# Side-chain swaps in a minibinder against a Klebsiella extensin family protein

The target is an extensin family protein from Klebsiella.

Target sequence: MADSGGECPLQNVVRVRDFGAVKLSSSFLASCPLALSSALYLQQQAKPLTRRMLGQELRQVDHFGSYACRNIYHRQNARRSEHATAEALDISGFRLADGRRISVLKGWPDAQYHPWLQALLTGGCGYYGNALGPDYNAAHANHFHLGMRGQGFCF

Starting minibinder: SEERKRRRIPRMRRAHGELRRFARAYRDWVRRRRARLSDAELAEAAALENRMYELQDEMIIAESDAELDDLIEEAREARAEAEDFVRRH

In silico complex, binder last:
Amino acid sequence: MADSGGECPLQNVVRVRDFGAVKLSSSFLASCPLALSSALYLQQQAKPLTRRMLGQELRQVDHFGSYACRNIYHRQNARRSEHATAEALDISGFRLADGRRISVLKGWPDAQYHPWLQALLTGGCGYYGNALGPDYNAAHANHFHLGMRGQGFCF
Amino acid sequence: SEERKRRRIPRMRRAHGELRRFARAYRDWVRRRRARLSDAELAEAAALENRMYELQDEMIIAESDAELDDLIEEAREARAEAEDFVRRH
Repeated sequence: MADSGGECPLQNVVRVRDFGAVKLSSSFLASCPLALSSALYLQQQAKPLTRRMLGQELRQVDHFGSYACRNIYHRQNARRSEHATAEALDISGFRLADGRRISVLKGWPDAQYHPWLQALLTGGCGYYGNALGPDYNAAHANHFHLGMRGQGFCF
Repeated sequence: SEERKRRRIPRMRRAHGELRRFARAYRDWVRRRRARLSDAELAEAAALENRMYELQDEMIIAESDAELDDLIEEAREARAEAEDFVRRH
């Protein structure tokens, strides 16, 4: 595992390039717990839900990544974000086997896709320490935040 | 310990819920008055709103009573600033 060094050194991380048949919009760095939880979530929840609710195979997860070396919101004495330790993944959308691309931003208010996106978010609750979506607050309108820290908070 | 964690979670949920409800009401208030605020005032309002979202996110991952206490105090301060903004506009 590589240590990123600098002001936000990373330990025990891997670069994830795909989750088997489920591709990613780009590779991302993940702590080992994040990578494992994400693999299990996709296999045990996201793929079956997509088949059941949309009749489709999930082909790809689009994301804003995991790693960003920043404090939470640029505050004096701010705590490190889960992204500063590669402990959260921000999913922005999904691509289906039939070619459809459904973003969280446009799909969440869409009556056709909302039930499926809600199920995907709710399905994350057992795999992450927190799972936050567009109804949590306005800062999450365009993504799901799937973070390893916390006590299973889901919104 | 598990005992401290057990006591911290309900306290966090109360403070988080209060902050989340206030931030939503504040956002709604700003939106209703958008036409009466300058671009600079809208930027100030957005910065206060974003600070409250940050505190919400930090509360749910707080790892100690001391960290949660600090966040609750910061939330009180952020709320006071937002209330002052409302009074001025």

All structures and binding effects described here are computed predictions rather than laboratory measurements.

## Trial 1: R13→F/R27→E/E58→D

For the R13→F/R27→E/E58→D variant, the interface is predicted to bind about as well as the starting design, which remains the current lead. On binder helix 1, F13 keeps the arginine's contact with target F153 and adds F155, while E27 only grazes target A138, where R27 packed. On helix 2, D58 gives up target I72 and a salt bridge to target R75, settling against R79 instead. Either these contacts matter little or the gains and losses cancel.

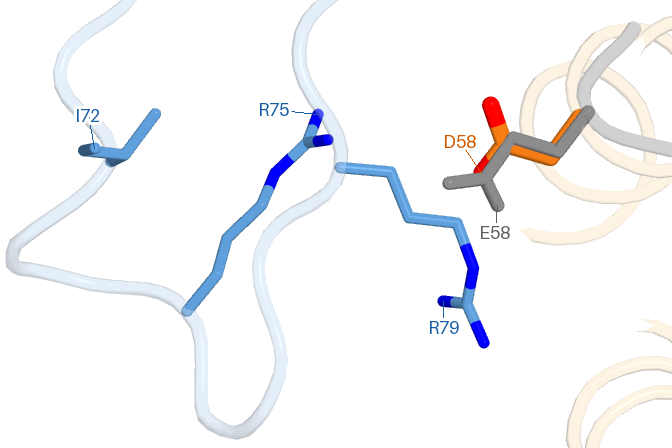
E58→D near target I72, R75 and R79, with the old side chain gray, the new one orange and target residues blue. Each close-up shows one of several predicted models, with close polar atoms joined by dashes; the text follows the consensus of the predictions, so the two can differ.

## Trial 2: E49→M/Y53→R/L71→E

Compared with the current lead, the binder carrying E49→M/Y53→R/L71→E shows a predicted loss of affinity. It has no reliable docked position, so I can only read the old contacts. Y53, on helix 2, lies across target N137, A138 and A139; E49 skims A138; and L71, on helix 3, rests on target R79. Trading a flat ring for a flexible cation could be costly on that small-residue surface, but the swaps cannot be separated.

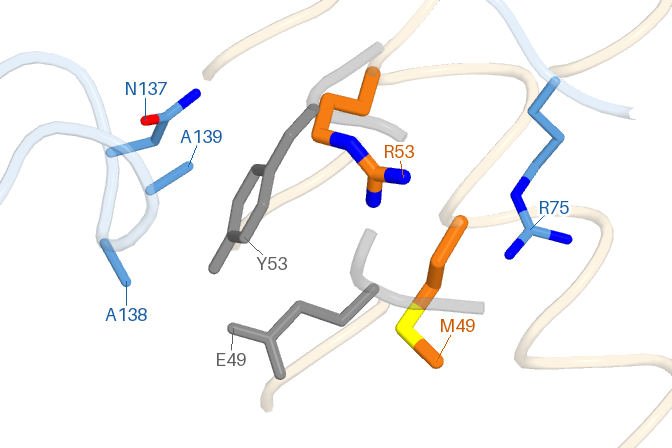
Y53→R and E49→M with target R75, N137, A138 and A139.

## Trial 3: Y53→W/E54→I/Q56→L

With Y53→W/E54→I/Q56→L on helix 2, the binder is expected to hold the target more loosely. Again the modelled placement is uncertain. In the current lead, E54 touches target Y73 and Q56 hydrogen-bonds to target N137. Leucine's side chain cannot make that bond, and tryptophan may be too bulky for the tyrosine's site, though neither explanation is tested alone.

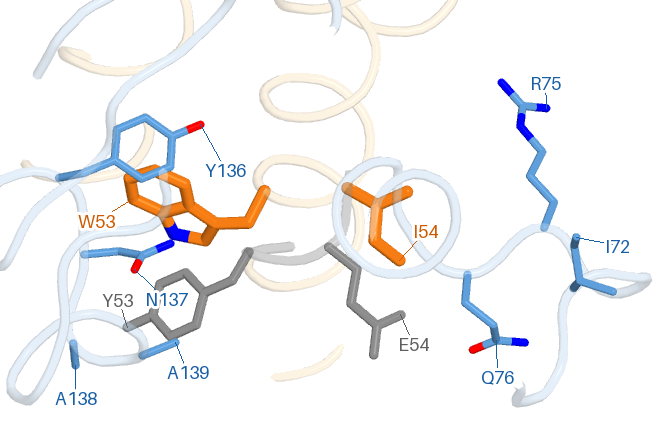
Y53→W and E54→I with target I72, R75, Q76 and Y136 through A139.

## Trial 4: Q56→E

According to the prediction, the Q56→E variant binds better, and it becomes the current lead. Glutamate is nearly the same shape as glutamine and keeps both the backbone hydrogen bond to target Y136 and the bond to N137. Next door, binder D57 gains a hydrogen bond to N137, while binder E74 loses its salt bridge to target R75. My inference is that a better engagement of N137 outweighs that peripheral ion pair.

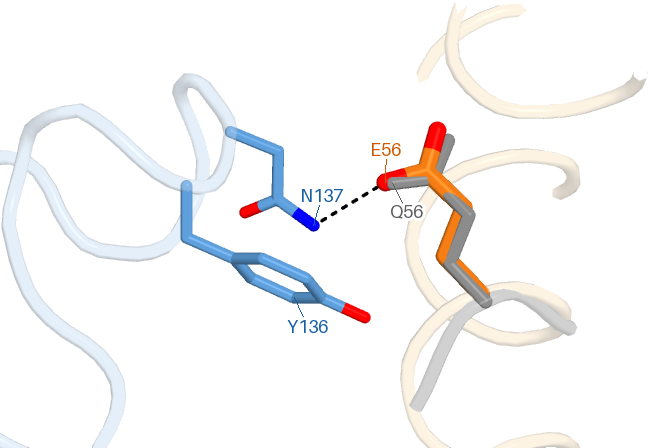
Q56→E beside target Y136 and N137.

## Trial 5: H16→N/W29→F/E56→Q

For the H16→N/W29→F/E56→Q variant, the computed interface binds far better. This becomes the current lead, with position 56 back to its original glutamine.

On helix 1, H16 both hydrogen-bonded to target Y136 and packed against Y136 and F155. The smaller N16 keeps only the hydrogen bond. Q56 retains the bonds that E56 made and also packs on Y136, while binder R20 lets go of the target backbone at D135 and Y136. Position 29 has no lasting target contact with either ring. Perhaps a smaller residue at 16 lets Y136 sit more comfortably between the helices, but this trial alone cannot assign the credit.

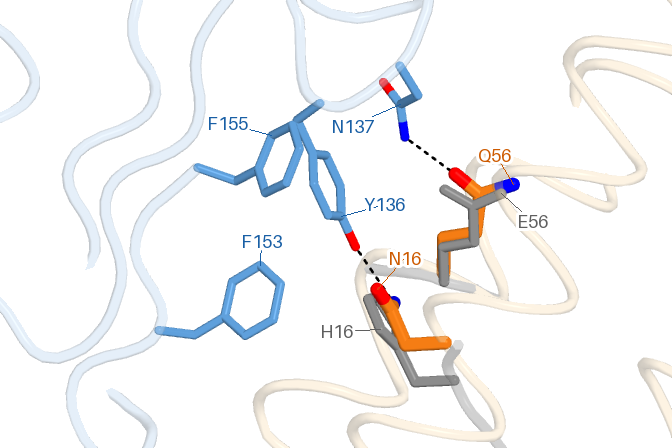
E56→Q and H16→N with target Y136, N137, F153 and F155.

## Trial 6: N50→D

Relative to the current lead, the binder carrying N50→D shows essentially no change in predicted affinity, and the swap is not kept. Neither side chain at this helix 2 position stays in touch with the target, so the added charge has no evident partner. Binder M12 picks up a contact with target F153, to no apparent benefit.

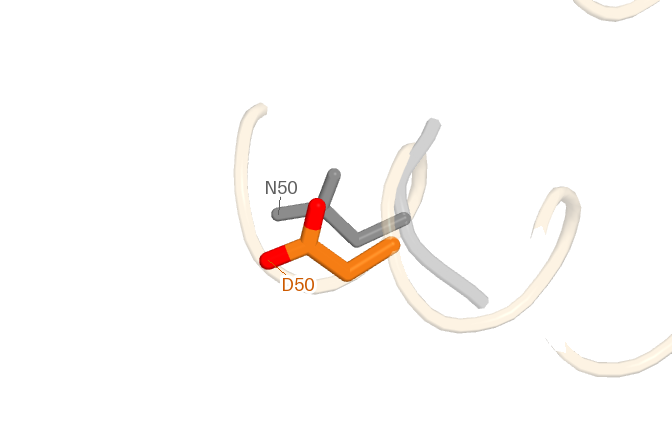
N50→D, with no target residue near enough to draw.

## Trial 7: I61→E

With I61→E, the binder is modelled to hold the target far more loosely. I61, on helix 2, packs against target E82 and R149. Glutamate keeps those contacts and even adds a salt bridge to R149 and a hydrogen bond involving the backbone with target R79. However, it also puts a negative charge beside E82, and binder D57 loses its bond to target N137. Repulsion and the cost of stripping water from a carboxylate probably exceed what the new bonds return.

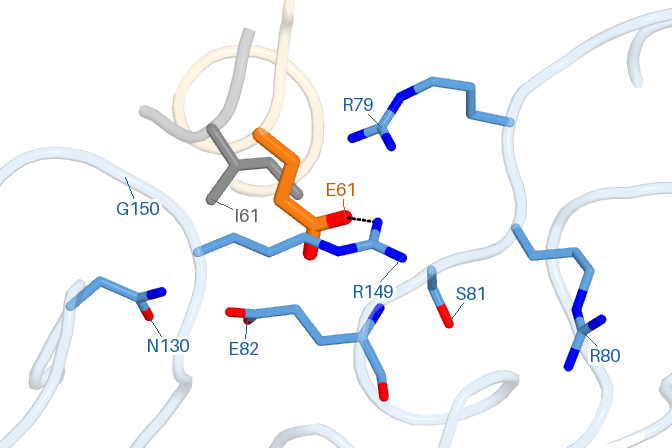
I61→E among target R79, E82, N130, R149 and G150.

## Trial 8: F22→L/Q56→M/I72→L

The prediction has the F22→L/Q56→M/I72→L variant binding worse than the current lead. Binder positions 22 and 72 make no persistent target contact before or after. M56 keeps the backbone bond and packing with target Y136, but merely leans on N137 where glutamine hydrogen-bonded, and binder D57 loses its N137 bond too. That loss of polar pairing is a plausible cause, although the other swaps could affect the binder's fold.

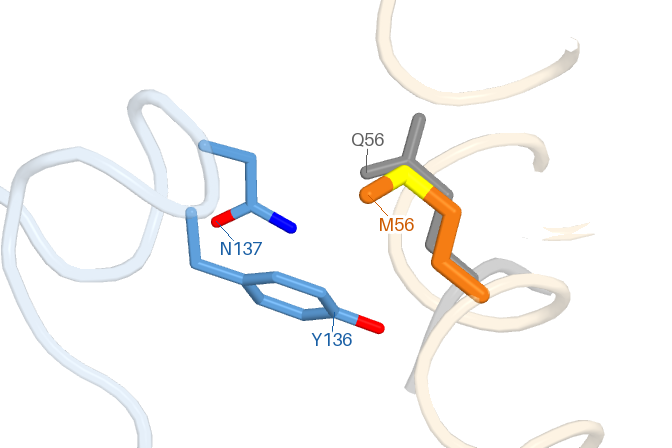
Q56→M beside target Y136 and N137.

## Trial 9: I9→N/R20→W/Y53→F

For the I9→N/R20→W/Y53→F variant, the interface is predicted to bind far worse. On helix 1, N9 hardly reaches target Q151, where isoleucine packed. W20 keeps the arginine's contact with target F155 and exchanges packing on Y136 for hydrogen bonds to the backbone of D135 and Y136. F53, lacking the hydroxyl, covers target N137 and A138 but no longer A139, and binder R27 comes off A138. Packing thins at several places, so I would not blame any one swap.

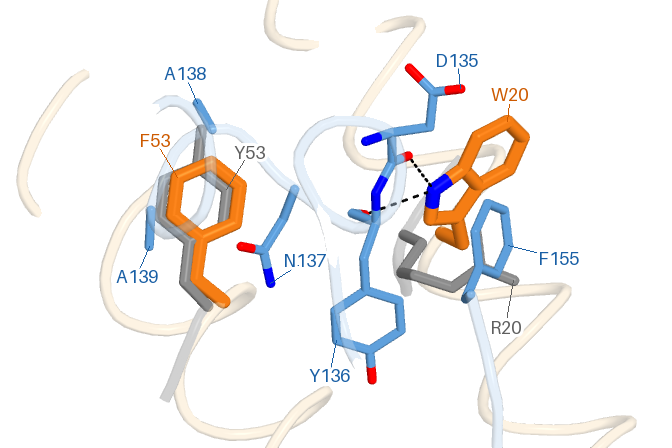
Y53→F and R20→W with target D135 through A139 and F155.

## Trial 10: N16→H

Against the current lead, the binder carrying N16→H shows a large loss of computed affinity. Histidine keeps the hydrogen bond to target Y136 and adds packing on Y136 and F153, and binder R20 regains its bonds to the target backbone. But binder Q56 stops packing on Y136, and binder D57 switches its hydrogen bond from target N137 to Y136.

This reversal isolates position 16 and supports asparagine as a major source of the predicted gain in trial 5. The larger ring makes more contacts itself, yet seems to disturb how helix 2 meets the target loop.

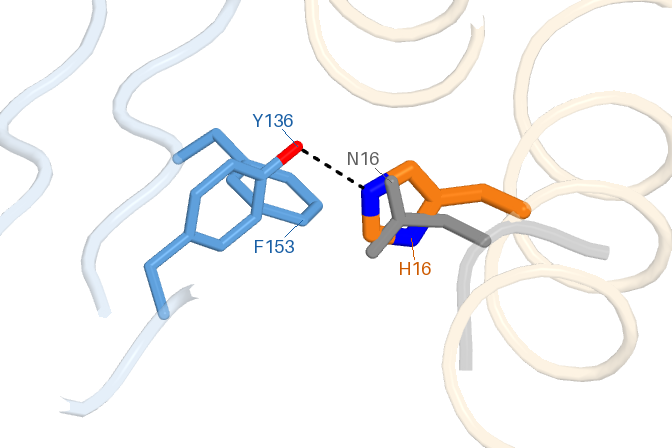
N16→H with target Y136 and F153.

## Trial 11: S64→D

With S64→D, the binder is expected to hold the target much as the current lead does, so the serine stays. The position lies in the loop between binder helices 2 and 3, and neither residue makes a sustained target contact. A small polar side chain there can apparently take on a charge without consequence.

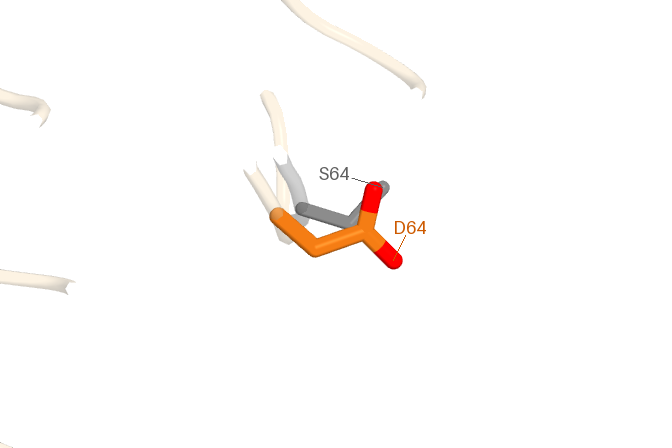
S64→D, with no target residue within drawing range.

## Trial 12: R20→Y

According to the model, the R20→Y variant binds worse than the current lead. Tyrosine packs on target Y136 and F155 just as arginine does, so the contacts do not explain the drop. A rigid ring may simply adapt less well than a flexible chain.

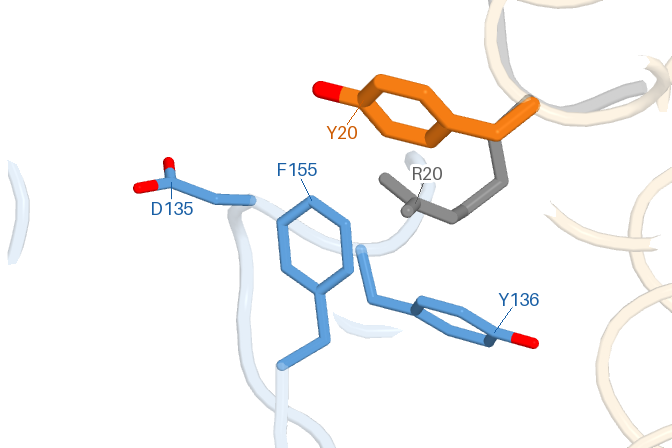
R20→Y near target D135, Y136 and F155.

## Trial 13: N16→D/Q56→S/E74→Q

For the N16→D/Q56→S/E74→Q variant, the modelled interface binds far worse. D16 still hydrogen-bonds to target Y136 and now packs on it, but brings a charge to an aromatic patch. The short S56 hydrogen-bonds to Y136 while losing glutamine's packing there and its bond to target N137. Binder R13 also leaves target F153. New contacts from Q74 to target R75, and from binder I61 to target N130 and G150, evidently do not compensate. I suspect the changes around Y136, without being able to separate them.

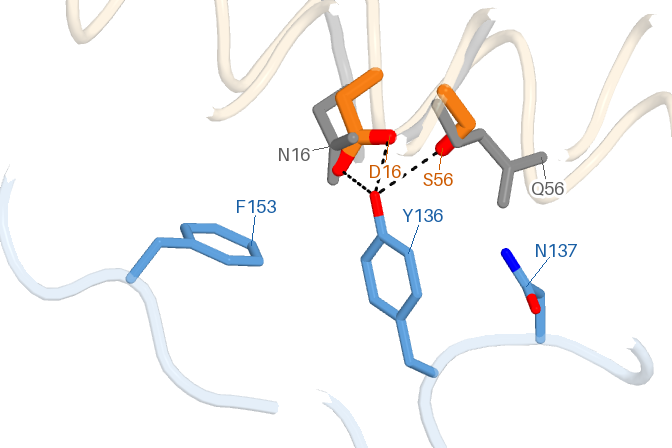
Q56→S and N16→D with target Y136, N137 and F153.

## Trial 14: E58→P

Compared with the current lead, the binder carrying E58→P shows a steep fall in predicted affinity. E58 only brushes target R79, and proline likewise brushes R79 and I72, so little direct contact is at stake. But proline lacks the backbone NH that a helix needs, and it sits between the interface residues D57 and I60 on binder helix 2. Local distortion is the likely cause, consistent with D57 moving its hydrogen bond from target N137 to Y136.

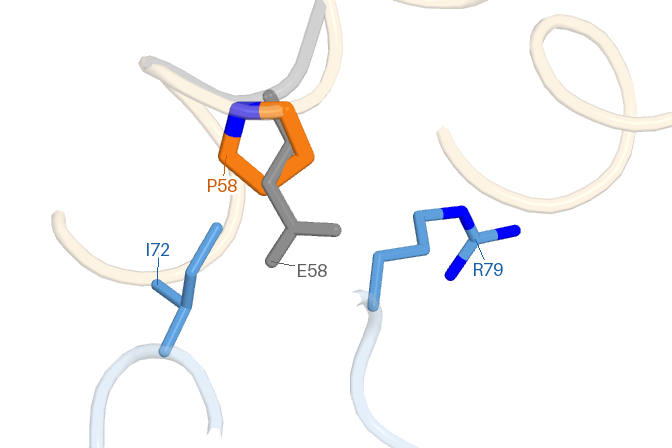
E58→P near target I72 and R79.

## Trial 15: R20→Q

With R20→Q, the binder is predicted to hold the target about as tightly as the current lead, and the swap is not carried forward. Glutamine keeps the contact with target F155 and replaces packing on Y136 with a hydrogen bond to its backbone, while binder Q56 adds packing on target N137. The positive charge at position 20 therefore looks dispensable.

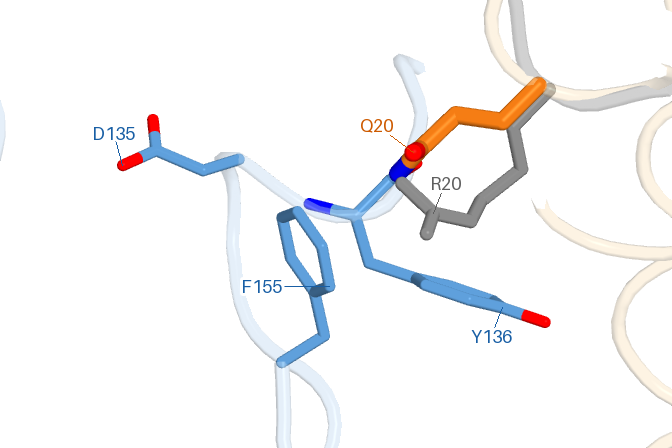
R20→Q near target D135, Y136 and F155.

## The final design: H16→N/W29→F

The best design is the one from trial 5, which differs from the start only by H16→N/W29→F. It is predicted to bind far better than the starting design, with a confidently modelled interface.

Final sequence: SEERKRRRIPRMRRANGELRRFARAYRDFVRRRRARLSDAELAEAAALENRMYELQDEMIIAESDAELDDLIEEAREARAEAEDFVRRH

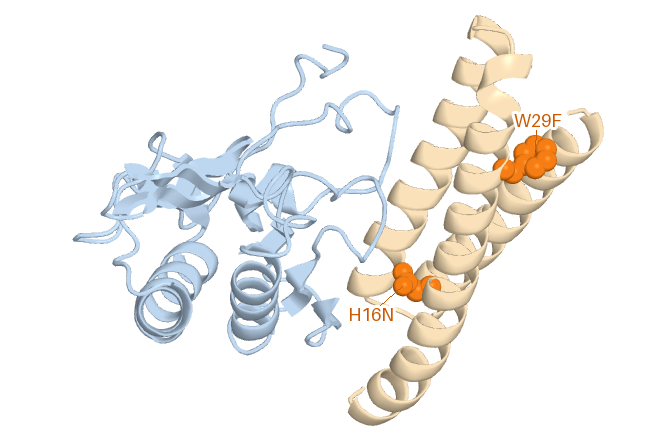
The final complex, with the target pale blue, the binder pale orange and the side chains that differ from the start as orange spheres.

## What this target wants from a binder

The predictions favor a compact polar arrangement around target Y136 and N137. Binder position 16 does best as a small, neutral hydrogen-bonding partner for Y136, with asparagine far ahead of histidine. Position 56 appears to need enough length and polarity to bond to N137: glutamine serves, and glutamate improves on it in the H16 background. The bond from binder D57 to N137 accompanies both predicted improvements and disappears in several weaker variants, though keeping it is no guarantee.

Around this centre, the models favor uncharged packing at binder 61 against target E82 and R149, and a flexible polar chain, arginine or glutamine, at 20 beside target F155. They also retain binder Y53 across target N137 to A139, I60 on N130, L132 and F153, I9 on Q151, R13 on F153 and R27 on A138, although none of these is tested alone. Binder positions 50 and 64 tolerate aspartate.

The predictions argue against an acid next to target E82, a proline at binder 58 and aromatic rings at 16 or 20. More tentatively, they disfavor replacing Y53 or putting a short or nonpolar side chain at 56. Extra contacts alone are a poor guide here, since both I61→E and N16→H add some and are computed to bind far worse.